# Shaping an antibody against Cmr5

A helical protein surface that mixes charged and hydrophobic side chains poses a chemical problem: a binder must cover the greasy patches while leaving the charges beside them with a partner or with access to water. The target here is the CRISPR type III-B/RAMP module-associated protein Cmr5 from a Blastocatellia bacterium, and the binder is an antibody Fv.

Target sequence: MLTRSQKLAQLVYEKVSAHGDRSKDEKDKYGAMAQKLPVLVRTAGLAQAIAFLEAKSKSKGGEMNGHLLKDLSGVLGLSSEEFVRKCREVELIGYLRLTQDVLAALLWFKRFSVSVLEDK

Starting design: VH: EVKLVESGGGLVQPGGSRKLSCAASGFTFSSRFLAWVRQAPGKGPEWVAFIFDEDGATYYADTVTGRFTISRENAKNTLYLEMSSLRSEDTAMYYCARWFVIKGSGNYHYYWGQGTSVTVSS VL: DVVMTQTPLSLPVSLGDQASISCRSSQSVLNENGNNYLHWYLQKPGQSPKLLIYKASNRFSGVPDRFSGSGSGTDFTLKISRVEAEDLGVYFCSQHGVLPFTFGGGTKLEIK

Predicted structure:
Amino acid sequence: MLTRSQKLAQLVYEKVSAHGDRSKDEKDKYGAMAQKLPVLVRTAGLAQAIAFLEAKSKSKGGEMNGHLLKDLSGVLGLSSEEFVRKCREVELIGYLRLTQDVLAALLWFKRFSVSVLEDK
Amino acid sequence: EVKLVESGGGLVQPGGSRKLSCAASGFTFSSRFLAWVRQAPGKGPEWVAFIFDEDGATYYADTVTGRFTISRENAKNTLYLEMSSLRSEDTAMYYCARWFVIKGSGNYHYYWGQGTSVTVSS
Amino acid sequence: DVVMTQTPLSLPVSLGDQASISCRSSQSVLNENGNNYLHWYLQKPGQSPKLLIYKASNRFSGVPDRFSGSGSGTDFTLKISRVEAEDLGVYFCSQHGVLPFTFGGGTKLEIK
Repeated sequence: MLTRSQKLAQLVYEKVSAHGDRSKDEKDKYGAMAQKLPVLVRTAGLAQAIAFLEAKSKSKGGEMNGHLLKDLSGVLGLSSEEFVRKCREVELIGYLRLTQDVLAALLWFKRFSVSVLEDK
Repeated sequence: EVKLVESGGGLVQPGGSRKLSCAASGFTFSSRFLAWVRQAPGKGPEWVAFIFDEDGATYYADTVTGRFTISRENAKNTLYLEMSSLRSEDTAMYYCARWFVIKGSGNYHYYWGQGTSVTVSS
Repeated sequence: DVVMTQTPLSLPVSLGDQASISCRSSQSVLNENGNNYLHWYLQKPGQSPKLLIYKASNRFSGVPDRFSGSGSGTDFTLKISRVEAEDLGVYFCSQHGVLPFTFGGGTKLEIK
């Protein structure tokens, strides 16, 4: 029986690996954000980190940030709109739980972005 | 050139234990995603476990969960597989494997070592 | 887990013949971006498996053009247009789109 973390890894792998055939520039943008977000969540908090990701997804050349936002939301069982709203609005206890769930998922996004999307 | 050399196999009785080693060279060991893959006689390969370098996160096949432990020792460029509570169905050639991405493939592919044989038999 | 089924299990051929090997997956290996993460390996006698074909139809570096792969979704085929003695061994398909990665049971190519 898979652990909770291993089930999460299965979901994240499917999302990340789908980008493996993209250009190097596209993969680098996705990977750079995936590597940055765990730190940003820990230093600036969940709401600010996800607002930053959303803002970058709407900027010029932000398509891969949009894919990351959609992929992360999907792994958590939410639409991007629902996820962003939840990060802004959830109350303290729910906020702490959501933060831990997001960090767990982001660690898998970071691991697979390095191992699957980088050409080394 | 990448080299992966497994050792530590042999004959083991059911319920026994064994520790396999894989000596690696020809790539940056500490930045790589490493795995054990096994192949029972006359059958297709089956992955067993993988370990991420960055934080030591592991992923195990259901068939070995709770009995096998993958680990790595970066200072020695060595990957390990500790096997316990061995069963006859664990009889196989055990390969150390490095996953790599072919440019444009978007996916992991195995680069396989030579293998070391484990036979679980009374 | 995704089950990979290969047919035939054994394929005796004469040198120069065409060979065809089938691989079927229990669920689609086509990802949401249109890629089939289906790969073919050859294990020559006494050796570990070596990559031949990646993403269903792309030859790996150094693989002769007599090897070709085709198919999508759940049904895949490896063809060898003119079998040579060096092609002896066991051929495996593998899916790498879904964890855990899984392999077919193999097809033994025998020269007779």

All structures and changes in binding described here come from computation, with nothing measured. Each variant is built on the best design so far, called the reference, and compared with it. Numbering runs sequentially along each chain, without an antibody numbering scheme. CDR-H1 to CDR-H3 are the heavy-chain binding loops, and CDR-L1 to CDR-L3 their light-chain counterparts.

## 1. What do heavy-chain G106L and light-chain G97P and V98L do?

Together they are expected to reduce affinity sharply. In the reference, heavy-chain G106 in CDR-H3 grazes target G20, D21 and V116. In CDR-L3, light-chain G97 skims target Y13, E14 and S17, while V98 rests against E14. The variant cannot be placed reliably on the target, so its contacts are unknown. Replacing two flexible glycines may distort the loops.

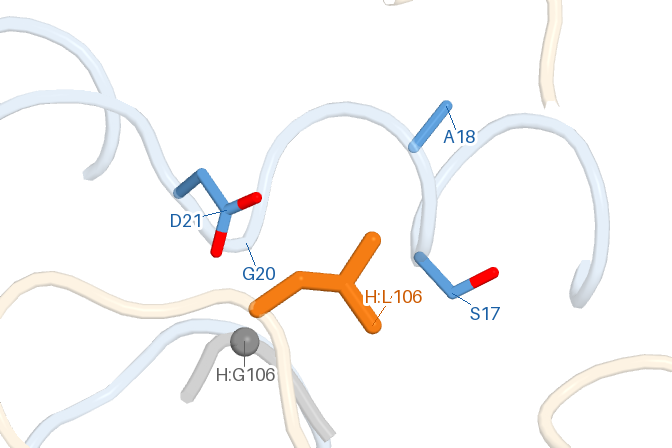
Heavy-chain G106L near target S17, A18, G20 and D21, with the old side chain gray, the new one orange and target residues blue. The close-ups each come from a single predicted structure, whose polar contacts are dashed; the description keeps to bonds found in a majority of the models.

## 2. How does the design fare with heavy-chain G104K and light-chain E32P?

It becomes a poorer predicted binder. Heavy-chain position 104 makes no lasting contact as either residue. In CDR-L1, proline removes a negative charge near target D71, which should help, but it only brushes E14. Light-chain L99 gains packing on target A9, while N35 and Y37 lose theirs on target D21 and S17. A shifted CDR-L1 may cost more than the relieved repulsion saves.

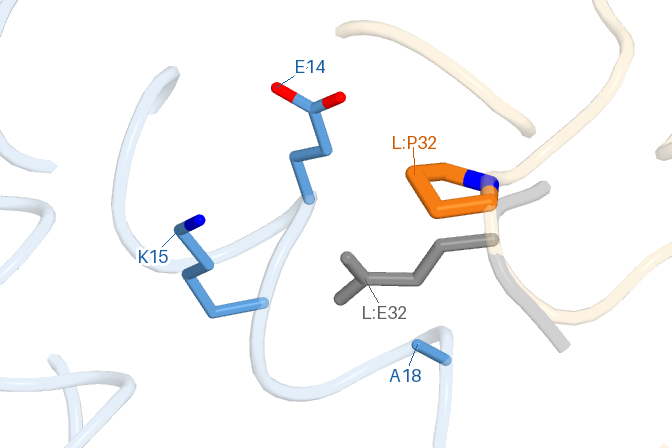
Light-chain E32P beside target E14, K15 and A18.

## 3. What follows from heavy-chain R32Y and G106R with light-chain L99T?

The combination is predicted to be very harmful, and it yields no trustworthy pose. In the reference, heavy-chain R32 in CDR-H1 lies against target K120 and hydrogen-bonds to its backbone. Light-chain L99 packs against target Q10, Y13 and F112, a patch that the smaller, polar threonine would probably cover less well. Heavy-chain G106 also gains a bulky side chain again, so the cause stays open.

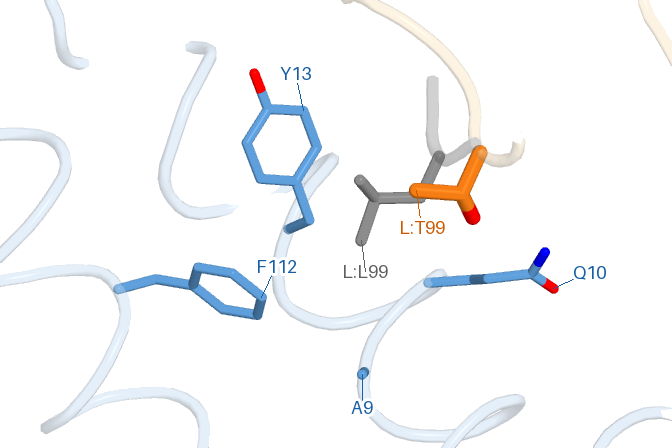
Light-chain L99T with target A9, Q10, Y13 and F112, the variant laid onto the earlier design's pose.

## 4. What is the effect of heavy-chain F33W and D55E with light-chain F101Y?

This variant is a much poorer predicted binder. Heavy-chain W33 adds target F112 to its contact with S115, and light-chain Y101 adds a hydrogen bond to target Y13. In CDR-H2, however, heavy-chain E55 misses the salt bridge that aspartate makes with target R111. Heavy-chain D53 takes over that pairing, but F52 and A57 lose their packing on R111, and E54 loses its bridge to target K110. Keeping a charge evidently need not preserve the network around it.

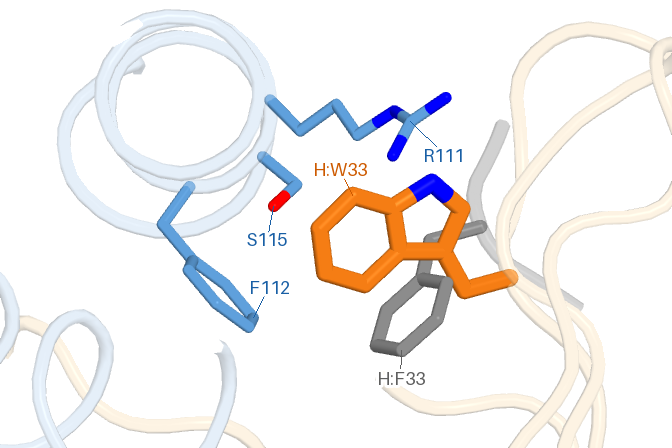
Heavy-chain F33W next to target R111, F112 and S115.

## 5. How do light-chain E32D and L99Y change binding?

They are expected to reduce affinity greatly, and no dependable complex emerges. Aspartate keeps the negative charge that sits near target D71 in the reference. Tyrosine may be too large for leucine's place against target Q10, Y13 and F112, though the two mutations cannot be judged separately.

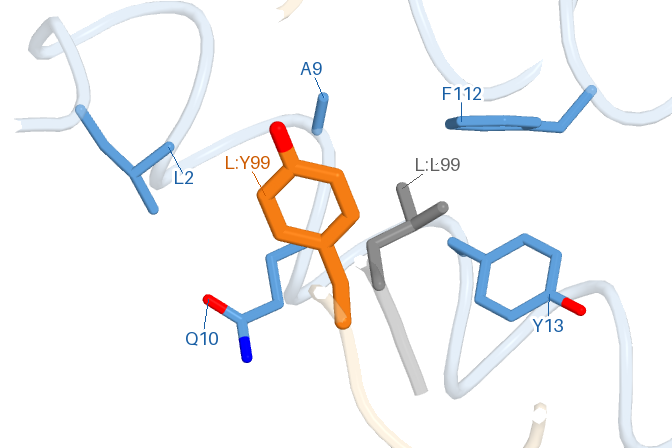
Light-chain L99Y among target L2, A9, Q10, Y13 and F112.

## 6. What happens with heavy-chain F33N, D55Q and N107M?

The set is predicted to be harmful. Heavy-chain N33 trades packing on target S115 for a hydrogen bond, and position 107 stays free of lasting contacts. Neutral heavy-chain Q55 lets go of target R111, and the bridge from heavy-chain E54 to target K110 again disappears, as does light-chain N31's packing on target A18. One new hydrogen bond seems a poor exchange for two ion pairs.

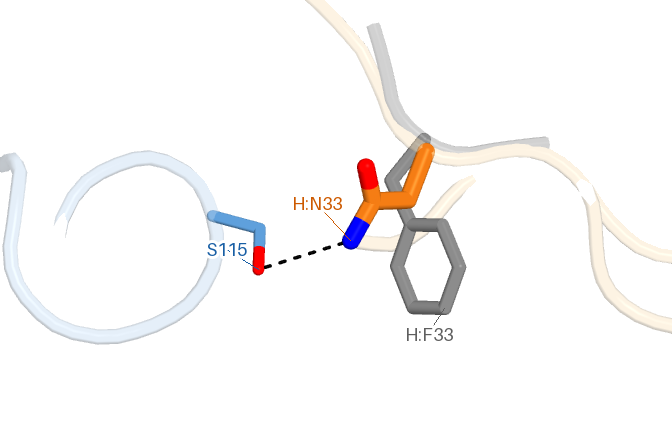
Heavy-chain F33N facing target S115.

## 7. What comes of light-chain N33V and L99M?

The result is a poorer predicted binder. Light-chain M99 keeps all of leucine's contacts, including the backbone hydrogen bond to target Q10. Light-chain V33 still packs on target A18 but has no amide to bond with its backbone. That missing bond is the visible difference, although methionine's flexibility could also carry a cost.

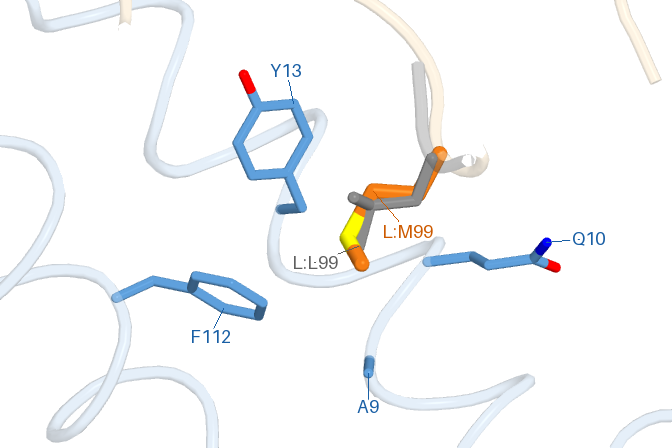
Light-chain L99M with target A9, Q10, Y13 and F112.

## 8. How do heavy-chain Y59S and G104L combine with light-chain N35E?

They are predicted to be severely harmful, leaving the pose uncertain. In the reference, heavy-chain Y59 in CDR-H2 lies along target Q6, A9 and Q10 and hydrogen-bonds to Q10, a span that serine cannot cover. Light-chain N35 touches target D21, so glutamate there would plausibly be repelled. Heavy-chain G104 has no lasting contact to lose, but leucine could alter its loop.

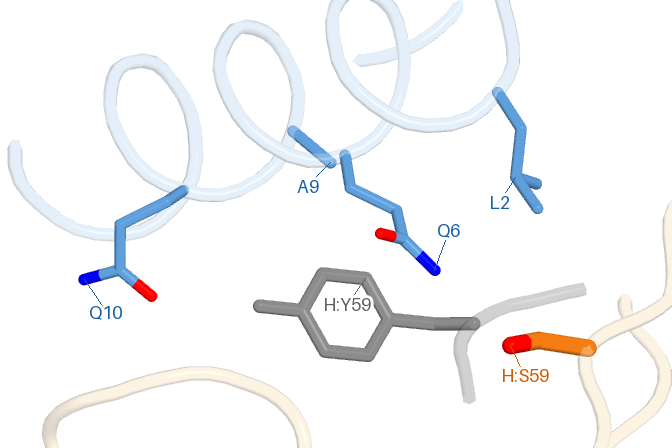
Heavy-chain Y59S near target L2, Q6, A9 and Q10.

## 9. What do heavy-chain A57E and light-chain E32I bring?

The pair is expected to reduce affinity. Heavy-chain A57 simply touches target R111, whereas glutamate forms a salt bridge with it, hydrogen-bonds to S5 and packs on W108. Light-chain I32 sheds the charge near target D71 and meets A18. Despite these and other gains, heavy-chain E54 loses its bridge to target K110, and heavy-chain Y59 and Y60 lose hydrogen bonds to target Q10 and Q6. The new contacts may come at the price of displacing CDR-H2.

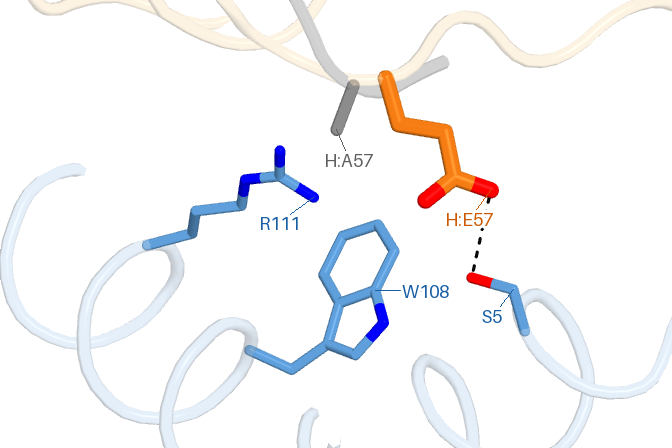
Heavy-chain A57E with target S5, W108 and R111.

## 10. What results from heavy-chain R32Y with light-chain N31L?

Predicted binding is far poorer. Heavy-chain Y32 still packs on target K120 but lacks arginine's hydrogen bond. Light-chain L31 only grazes target S17 and A18, where asparagine sits against A18. Heavy-chain F33 gains packing and the repulsion near target D71 eases, but heavy-chain E54 loses its bridge to target K110 and light-chain N35 leaves target D21. Such scattered changes suggest a shift across the interface, which either mutation could cause.

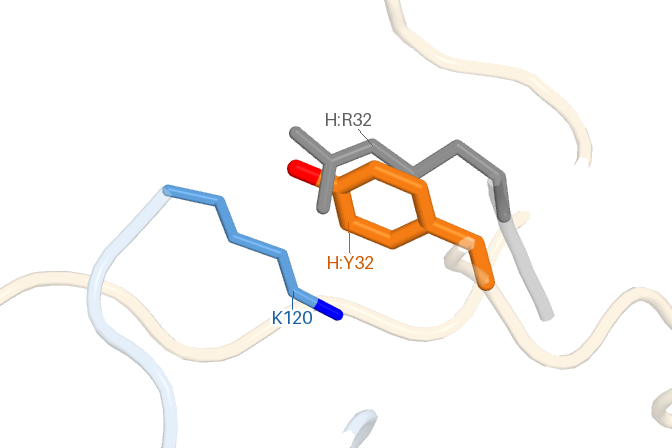
Heavy-chain R32Y beside target K120.

## 11. How do heavy-chain D55M and Y59F with light-chain N31K fare?

This combination is predicted to be harmful. Heavy-chain M55 loses target R111, which D53 picks up, and the bridge to target K110 breaks, as in every variant that replaces D55. Heavy-chain F59 packs on target L2, Q6 and Q10 but has no hydroxyl to bond with Q10, and neighboring Y60 loses its bond to Q6. Light-chain K31 merely brushes target E14 and S17. The lost polar contacts are a likely cause.

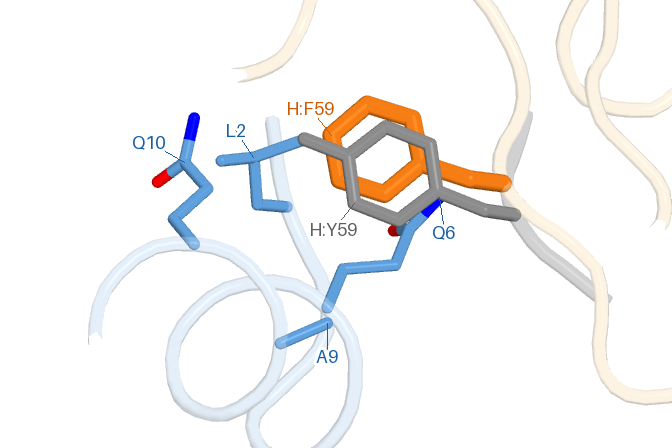
Heavy-chain Y59F alongside target L2, Q6, A9 and Q10.

## 12. What changes with heavy-chain N107S and light-chain N33W?

They are expected to reduce affinity. Heavy-chain S107 comes just within reach of target D21. Light-chain W33 spreads over target A18, H19, R22 and H67 but gives up the hydrogen bond to the A18 backbone. Valine loses the same bond, suggesting that a well-placed amide is worth more here than extra surface.

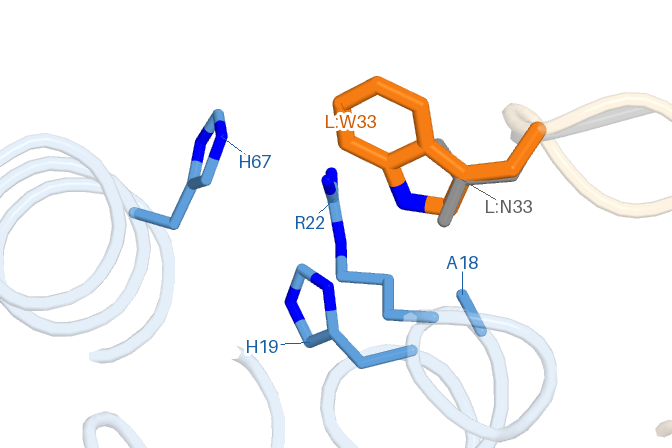
Light-chain N33W with target A18, H19, R22 and H67.

## 13. What is the effect of heavy-chain D53E and light-chain G97R?

The pair is expected to enhance affinity and becomes the reference. Heavy-chain D53 has no lasting contact, whereas the longer glutamate packs on target V114 and S115, hydrogen-bonds to S115 and forms a salt bridge with K120. Light-chain R97, like glycine, only skims target Y13, E14 and S17. Elsewhere, heavy-chain D62 gains a bond to the target L2 backbone, light-chain E32 moves away from target D71, and light-chain N31 loses its packing on target A18. Glutamate's reach is the most visible explanation, though it is never tested alone.

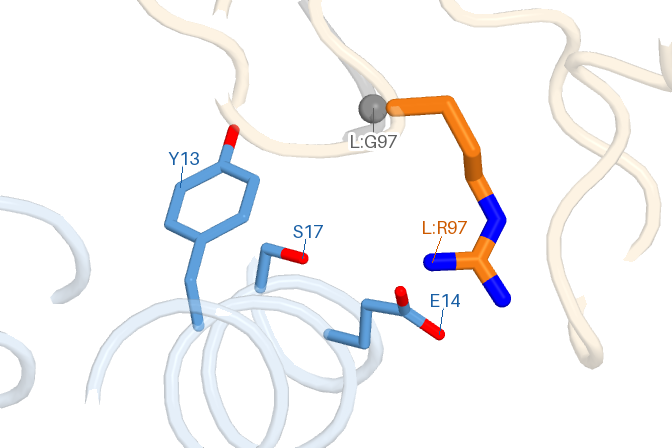
Light-chain G97R near target Y13, E14 and S17.

## 14. How do heavy-chain R32K and S105R affect binding?

They are predicted to be harmless but no real help, so the reference stays. Heavy-chain K32 loses arginine's hydrogen bond and most of its contact with target K120. Heavy-chain R105, like serine, only grazes target G20 and D21 and forms no salt bridge. Heavy-chain E54 gains packing on target V114, while light-chain Y37 loses packing on target S17. Arginine at heavy-chain position 32 appears dispensable in this setting.

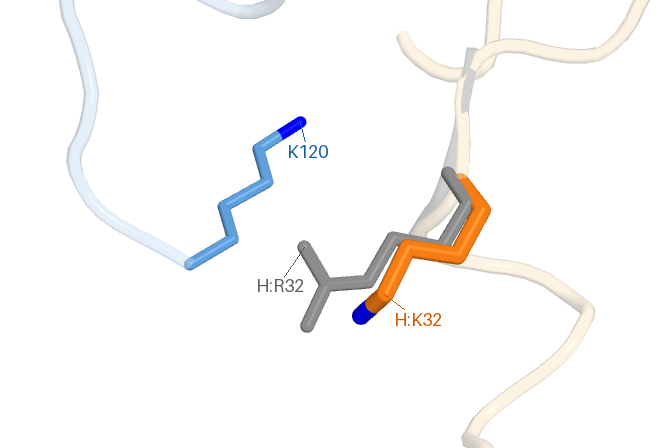
Heavy-chain R32K next to target K120.

## 15. What follows from heavy-chain F33L and V101L with light-chain Y37R?

This variant is a better predicted binder, and all three mutations are carried forward. Heavy-chain L33 keeps the packing on target S115, while L101 in CDR-H3 settles against target D119, which valine hardly reaches. Light-chain R37 gives up tyrosine's packing on target S17 but retains the bond to its backbone and adds a salt bridge with D21. Light-chain E32 also pairs with target K15. Better charge matching around CDR-L1 plausibly contributes.

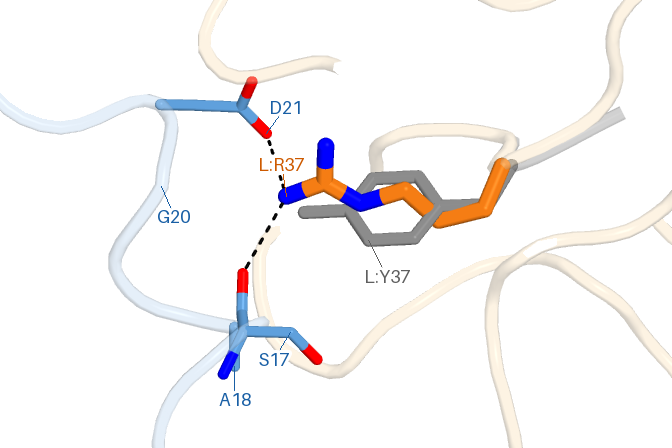
Light-chain Y37R with target S17, A18, G20 and D21.

## 16. What do heavy-chain W99P and light-chain R97K do?

Predicted affinity is about the same, and neither mutation is kept. In the current reference, light-chain R97 forms a salt bridge with target E14, and lysine preserves it, so either cation seems to serve. Heavy-chain P99 loses tryptophan's packing on target V116. The contacts do not explain why that costs so little.

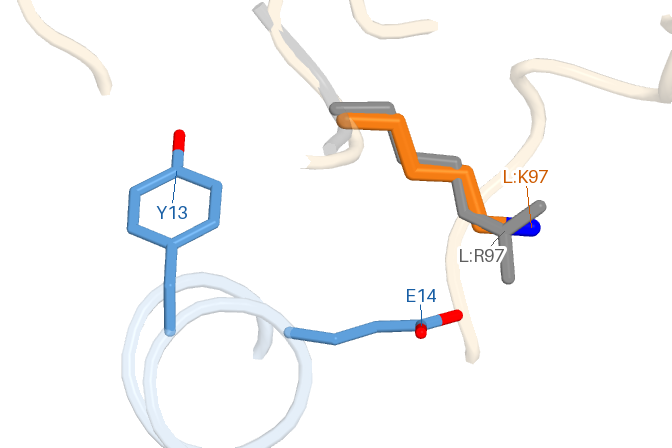
Light-chain R97K beside target Y13 and E14.

## 17. What comes of heavy-chain R32Y with light-chain H96D?

These mutations are predicted to be helpful, and the variant becomes the reference. Heavy-chain R32 by now only packs on target K120, so tyrosine keeps that contact without sacrificing a hydrogen bond. Light-chain D96 retains the backbone bond to target Y13. Heavy-chain F100 and L101 gain packing on target K120 and V116, and light-chain N33 on target A18, while light-chain R37 loses its bond to target S17. R32Y also appears in two much poorer predicted binders, so its value may depend on its surroundings, or H96D may supply the gain.

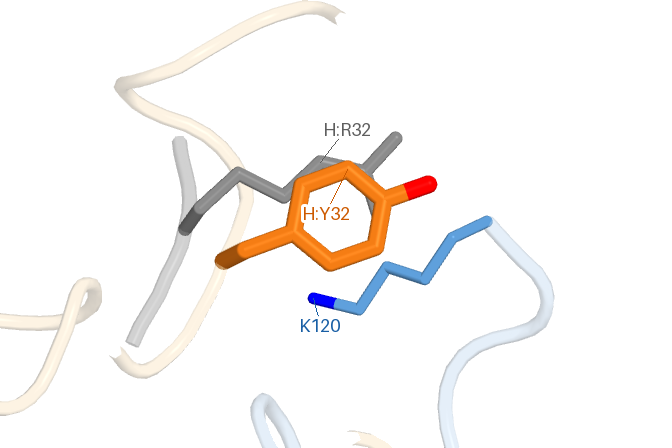
Heavy-chain R32Y against target K120.

## The resulting design

Variant 17 is the best overall and a far better predicted binder than the start, with a confidently modelled interface. It carries heavy-chain R32Y, F33L, D53E and V101L, and light-chain Y37R, H96D and G97R.

Final design: VH: EVKLVESGGGLVQPGGSRKLSCAASGFTFSSYLLAWVRQAPGKGPEWVAFIFEEDGATYYADTVTGRFTISRENAKNTLYLEMSSLRSEDTAMYYCARWFLIKGSGNYHYYWGQGTSVTVSS VL: DVVMTQTPLSLPVSLGDQASISCRSSQSVLNENGNNRLHWYLQKPGQSPKLLIYKASNRFSGVPDRFSGSGSGTDFTLKISRVEAEDLGVYFCSQDRVLPFTFGGGTKLEIK

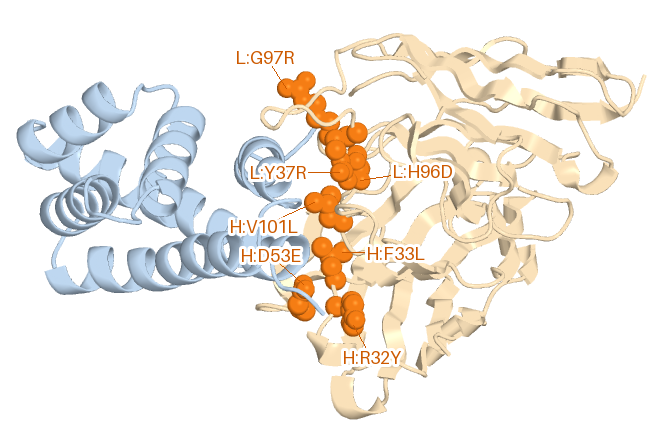
The whole final complex, with the target pale blue, the binder pale orange and side chains that differ from the start as orange spheres.

## What this target wants

The predictions favor acidic CDR-H2 side chains of the right length: heavy-chain E53 for target K120 and S115, E54 for K110, and D55 for R111. Beside them, heavy-chain F52 covers target W108, R111 and F112, and heavy-chain Y59 offers both a ring and a hydroxyl to target Q10. Light-chain L99 supplies a medium-sized hydrophobic group against target Y13 and F112, with light-chain F101 also on Y13.

The target's acidic residues appear to suit cations, with light-chain R97 or K97 at target E14 and light-chain K55 at target D21. Light-chain R37 also reaches D21 when introduced, though that bridge is absent from the final model. Small amides at light-chain positions 31, 33 and 35 fit the target's A18 to D21 stretch.

Because mutations always come in groups, the cautions are inferences. The predictions argue against replacing heavy-chain D55 or Y59 or light-chain L99, adding bulk at heavy-chain G104 or G106, and placing an acid next to target D21. They also disfavor new contacts that come at the expense of the salt bridges to target K110 and R111.